# Side-chain swaps in a nanobody modeled against a Bernardetia protein

The starting design is a 113-residue nanobody directed at a secretion system C-terminal sorting domain-containing protein from Bernardetia. All structures and binding effects described here are computed, and none has been tested experimentally.

Target: MNISKLIFALIFTLGFTFNSFATNVNTIKDVNEFTTTFSTKINNQATANIQNNQGTVIVTLTNEQGNILQERTITSENIKYTISLESLPKGTYFLQVRGEEKSSYETYYVN

Starting design: QVQLQESGGGLVQAGGSLRLSCAASGNVRSIPWMGWYRQAPGKEREFVAAILTSSLISYADSVKGRFTISRDNAKNTVYLQMNSLKPEDTAVYYCASDFQRYWGQGTQVTVSS

Numbering runs sequentially along each chain rather than by an antibody scheme. The binder sits across a set of target strands and their neighboring loops. Its CDR1 lies along target E100 to Y105, while CDR2 reaches target E64, F94 and Y105. In CDR3, F99 rests on the strands and D98 forms a salt bridge with target R98. Binder W33, Y37, F47 and Q100 surround the loop containing target Q65. Each round is compared with the parent, the best design up to that point.

## 1. W33L+R101H

Binder W33 packs on target Q65 and G66, and binder R101 contacts target T60, I68, E71 and R98. Modeling suggests that the binder retains its affinity after these swaps, and the parent stays. L33 only grazes the target. H101 gives up the E71 salt bridge but hydrogen-bonds to R98, so relief of charge repulsion may offset the losses.

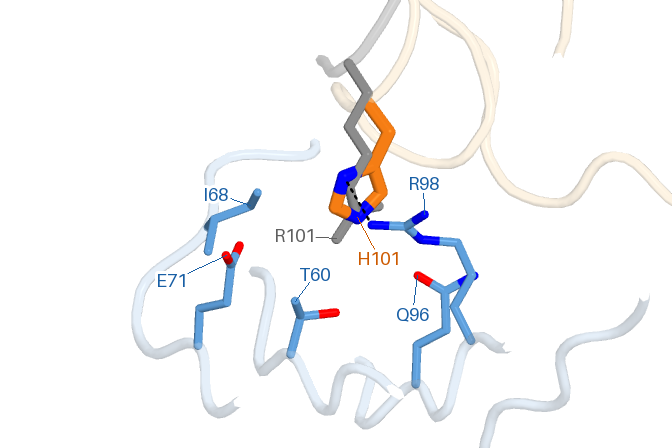
R101H near target T60, E71 and R98, with the old side chain gray, the new one orange and target residues blue. Only one of the repeated predictions is pictured each time, with dashes for its possible hydrogen bonds; the discussion ignores those that don't recur across predictions.

## 2. S30T+L52T

Binder S30 touches target K102 and S103, and binder L52 lies on target F94 and Y105. The predicted effect is stronger binding, and this variant becomes the parent. T30 keeps the packing but loses a backbone hydrogen bond. Binder T52, T53 and S54 now hydrogen-bond to target Y105, suggesting that this tyrosine suits small polar neighbors.

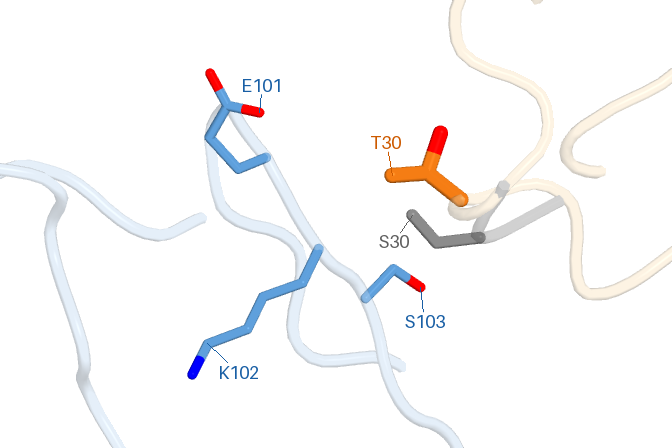
S30T beside target E101, K102 and S103.

## 3. T30S+T52L+S54D

Binder T30 packs on target K102 and S103, while T52 and S54 hydrogen-bond to target Y105. Computationally, the variant binds less well than the parent and is dropped. Binder S30 and D54 make no lasting contact, and CDR2 loses its hydrogen bonds to Y105. That loss is a plausible cause, though the two reversions cannot be separated from S54D.

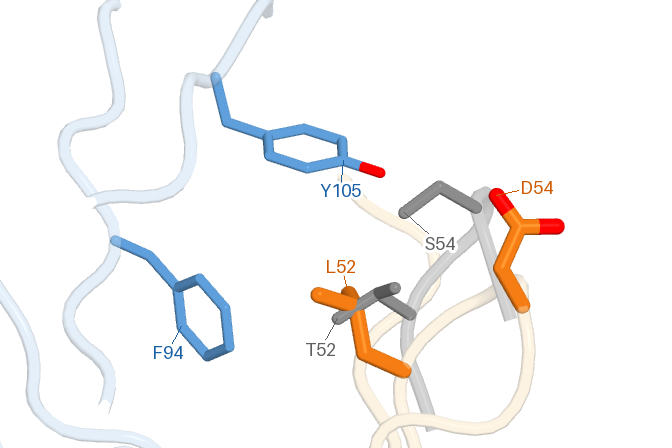
T52L and S54D beside target F94 and Y105.

## 4. P32D

Binder P32 packs on target Y105. The variant's predicted affinity rises above the parent's, and the swap is kept. D32 still packs there and adds a hydrogen bond that proline's side chain cannot make. Binder F99 also reaches Y105 and binder D98 bonds to target S103, although T52 loses its contacts. The aspartate probably helps seat CDR1 and CDR3 together on this strand.

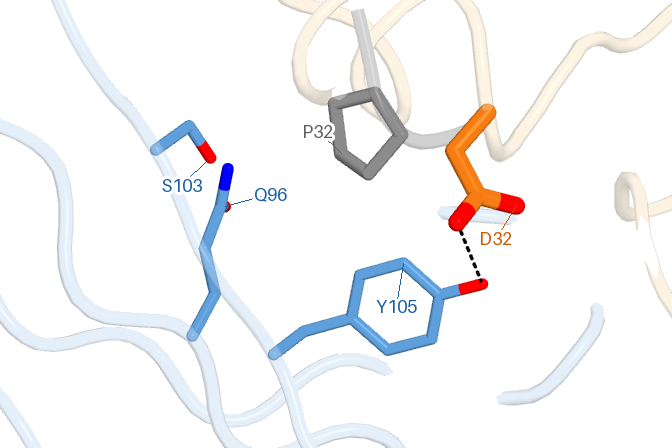
P32D with target Q96, S103 and Y105.

## 5. D98G+R101Y

In the current parent, binder D98 hydrogen-bonds to target Q96 and S103, and binder R101 contacts target R98 and the G99 backbone. Modeling indicates a large loss of affinity, so neither swap is kept. Both new residues merely brush target R98, the pose shifts, and the D32 bond to target Y105 disappears. CDR3 appears to have lost its polar anchoring.

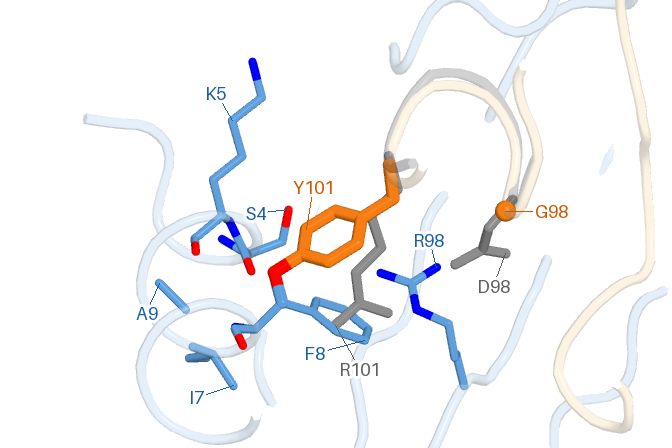
R101Y and D98G, with the old binder laid onto the new pose and target S4, K5, I7, F8, A9 and R98 drawn.

## 6. D98H+F99M+R101A

Binder F99, between the polar contacts of D98 and R101, packs on target T62, G66, F94, Q96 and Y105. Together the swaps are predicted to weaken binding sharply, and the parent stands. The variant cannot be placed reliably on the target. Removing the ring along with its polar neighbors may leave too little to position CDR3.

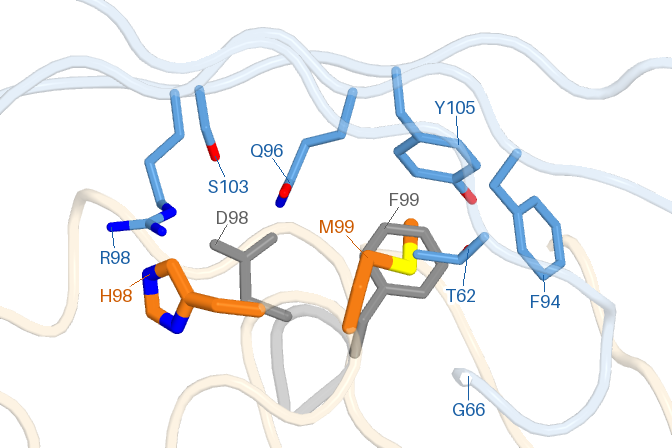
F99M and D98H with target residues including F94, Q96, S103 and Y105.

## 7. S58Y

Binder S58 packs on target E64. In the computed comparison, the variant binds less favorably and is set aside. Y58 additionally reaches target T92 and F94, but the pose shifts, breaking the bonds from binder D32 to target Y105 and from binder D98 to target S103. The larger ring probably gains its contacts by displacing more useful ones.

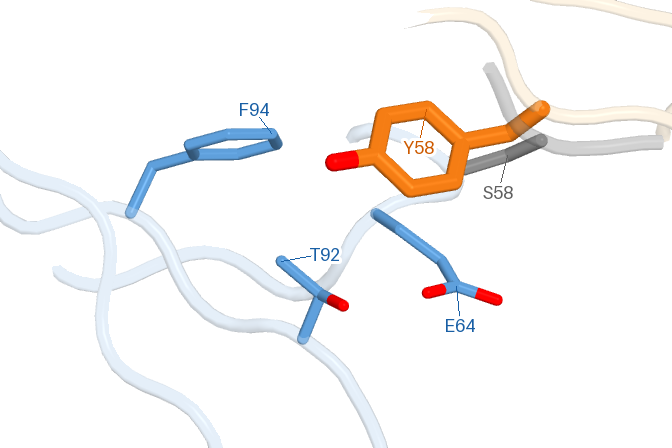
S58Y beside target E64, T92 and F94.

## 8. S58A+F99K

Binder S58 touches target E64, and binder F99 covers the patch around target F94 and Q96. Predicted affinity sinks far below that of the parent, which is retained. No dependable binding mode emerges. Placing a lysine charge on this uncharged, partly aromatic patch is the likelier cause, although S58A is not tested alone.

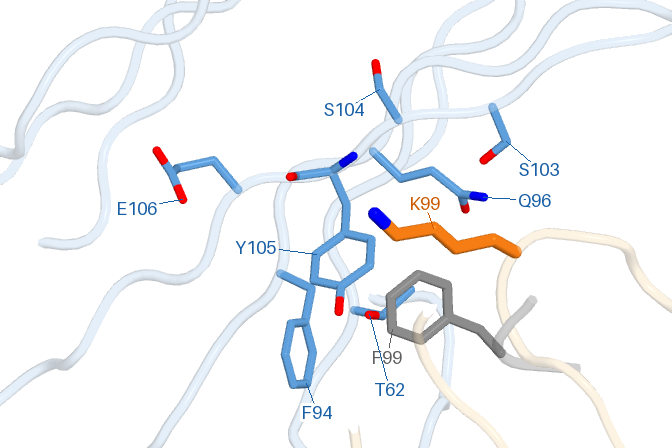
F99K laid onto the earlier design's pose, with target residues including T62, F94, Q96 and Y105.

## 9. R29G+L56I+Q100R

Binder R29 packs on target S103, L56 on target F94, and Q100 on target G66, with hydrogen bonds to G66 and N67. Modeling suggests a gain in affinity, and all three swaps are carried forward. Binder I56 moves to target T107, and R100 keeps contact with G66 and N67. G29 makes little contact itself, but binder V28 now pairs backbone to backbone with target S103, and N27 bonds to the backbone of target E101. Glycine's flexibility may let CDR1 settle there, though no swap can be credited alone.

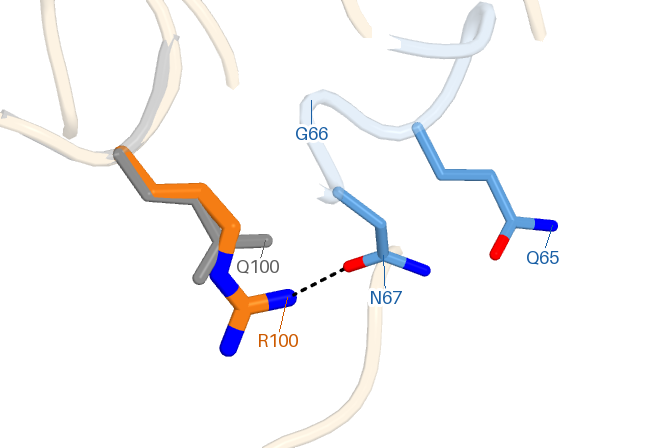
Q100R beside target Q65, G66 and N67.

## 10. T30S+D32P+R100G

Binder T30 grazes target S103, D32 bonds to target Y105, and R100 holds target G66 and N67. The swaps are expected to weaken binding greatly and are discarded. Binder S30 and G100 have no stable contacts, P32 only packs, and the N27 and V28 bonds vanish. The proline probably contributes, given round 4.

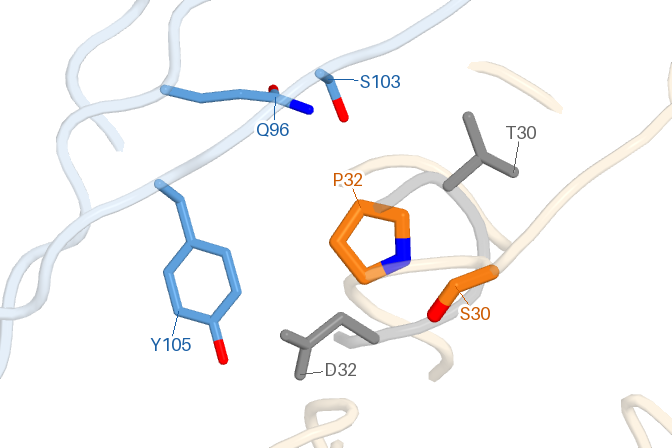
D32P and T30S with target Q96, S103 and Y105.

## 11. T30A+W33Y

Binder T30 has only a marginal contact with target S103, while binder W33 packs on target Q65, G66 and F94. Computationally, the variant binds comparably to the parent, which stays. Y33 keeps F94 and hydrogen-bonds to the backbone of target E64 and G66. These bonds may balance the lost pairing between binder V28 and target S103. A30 makes no persistent contact.

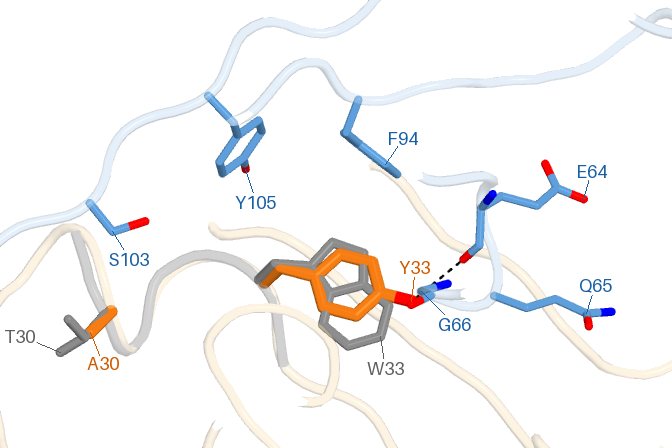
W33Y and T30A with target residues including E64, G66, F94 and S103.

## 12. G29I+D32N+I56L

Binder G29 skims target S103, D32 bonds to target Y105, and I56 packs on target T107. Modeled affinity falls far below the parent's, and the variant is dropped. Binder I29 packs on target E101 and K102, and L56 on target T92 and Y109. However, N32 does not bond to Y105, and the N27 and V28 bonds are lost. The new packing seems a poor substitute for CDR1's hydrogen bonds.

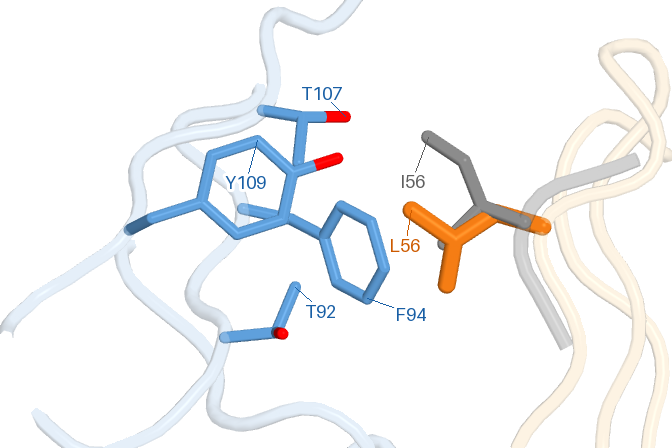
I56L among target T92, F94, T107 and Y109.

## 13. D98T+F99V+R100N

Binder D98 bonds to target Q96 and S103, F99 covers the patch around target F94, and R100 contacts target G66 and N67. Modeling points to a steep loss of affinity, and the parent stands. The binder adopts a different pose, with T98 on target R98, N100 on G66 and V99 touching only Q96. Valine is probably too small to replace the ring, though the other swaps may contribute.

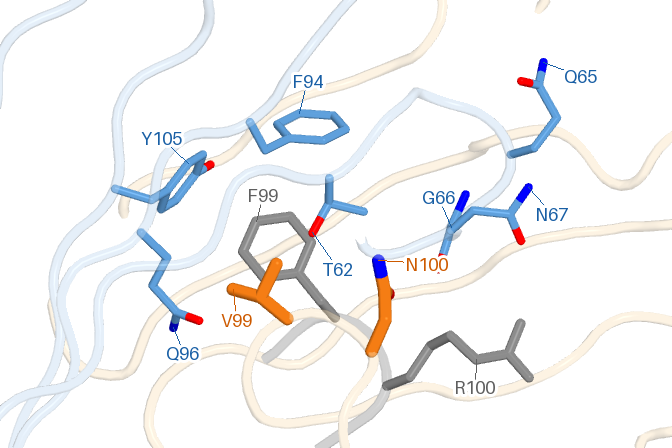
F99V and R100N with target residues including G66, N67, F94 and Q96.

## 14. T30Y

Binder T30 only just reaches target S103. The swap is predicted to weaken binding and is not kept. Y30 packs on target R98, K102 and S103 and bonds to the backbone of target G99 and K102. Meanwhile, binder V28 and D98 lose their bonds to S103, and binder R101 loses its bond to G99. The tyrosine appears to crowd out existing interactions.

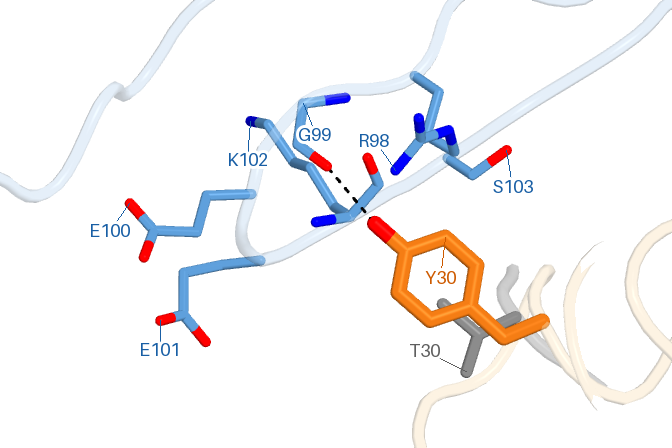
T30Y along target R98 to S103.

## 15. S58R+D98S+R101Y

Binder S58 touches target E64, D98 bonds to target Q96 and S103, and R101 lies against target R98. The variant is computed to bind far less favorably and is discarded. Its placement is too uncertain for contacts to explain the result, but round 5 also pairs removal of D98 with R101Y and fares similarly.

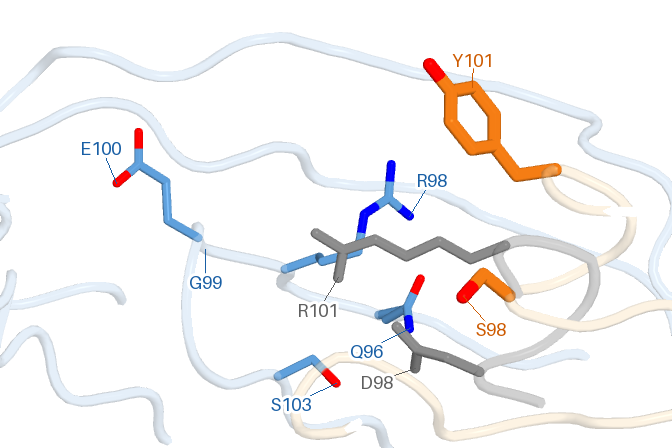
R101Y and D98S with target Q96, R98, G99, E100 and S103.

## 16. V28T+D98E

Binder V28 pairs with the backbone of target S103, and binder D98 bridges target Q96 and S103. Expected affinity drops well below the parent's, so the parent remains. T28 loses steady contact, E98 bonds only to Q96, and binder D32 no longer bonds to target Y105. Since glutamate preserves the charge, side-chain length may matter, although V28T could also be responsible.

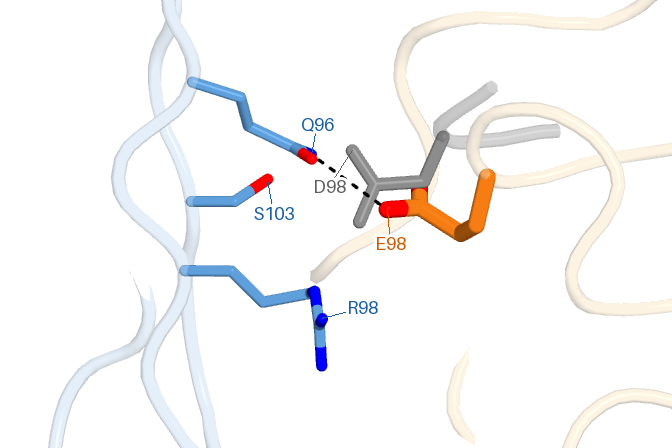
D98E with target Q96, R98 and S103.

## 17. I56V+F99E

Binder I56 packs on target T107, and F99 on the patch around target F94 and Y105. Modeling suggests a large loss of affinity, and neither swap is kept. No reliable pose is found. As in round 8, a charge replacing the ring is a likelier cause than the modest swap accompanying it.

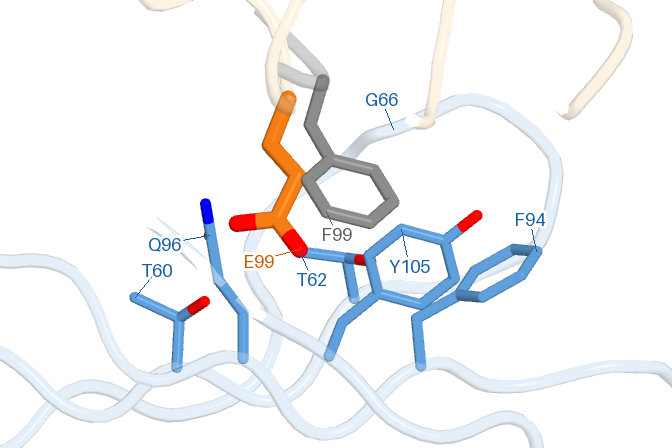
F99E laid onto the earlier design's pose, with target residues including T62, F94, Q96 and Y105.

## What the predictions favor

The best design comes from round 9 and carries R29G+S30T+P32D+L52T+L56I+Q100R. Its interface is modeled with confidence, and its predicted binding is far better than the starting design's.

Final design: QVQLQESGGGLVQAGGSLRLSCAASGNVGTIDWMGWYRQAPGKEREFVAAITTSSIISYADSVKGRFTISRDNAKNTVYLQMNSLKPEDTAVYYCASDFRRYWGQGTQVTVSS

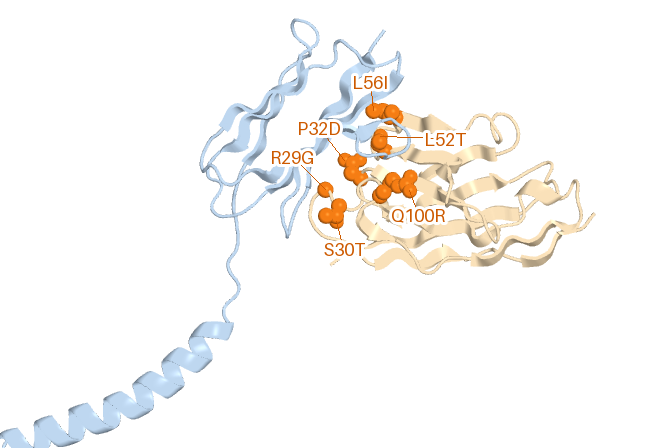
The whole final complex, with the target pale blue, the binder pale orange and side chains that differ from the start as orange spheres.

The predictions favor a binder with phenylalanine at 99, covering target T62, G66, F94, Q96 and Y105, and aspartate at 98, bridging target Q96 and S103. Every variant altering either position fares far worse, though each also carries other swaps. Aspartate at binder position 32, bonded to target Y105, is the one improvement shown by a single swap.

Around this core, the models favor glycine at binder position 29, with N27 and V28 lying along target E101 to S103. Isoleucine at 56 and arginine at 100 arrive with that glycine, so their separate value is unknown. Threonine at 52 belongs to an earlier gain but is not a main contact in the final model. Tryptophan or tyrosine at 33 suits the loop around target Q65, which binder Y37 and F47 also hold.

The predictions argue against charged or smaller side chains at binder position 99 and against bulk at 30 and 58. At those last two sites, tyrosine adds contacts yet lowers predicted affinity, apparently by disrupting hydrogen bonds to the strand carrying target S103 and Y105.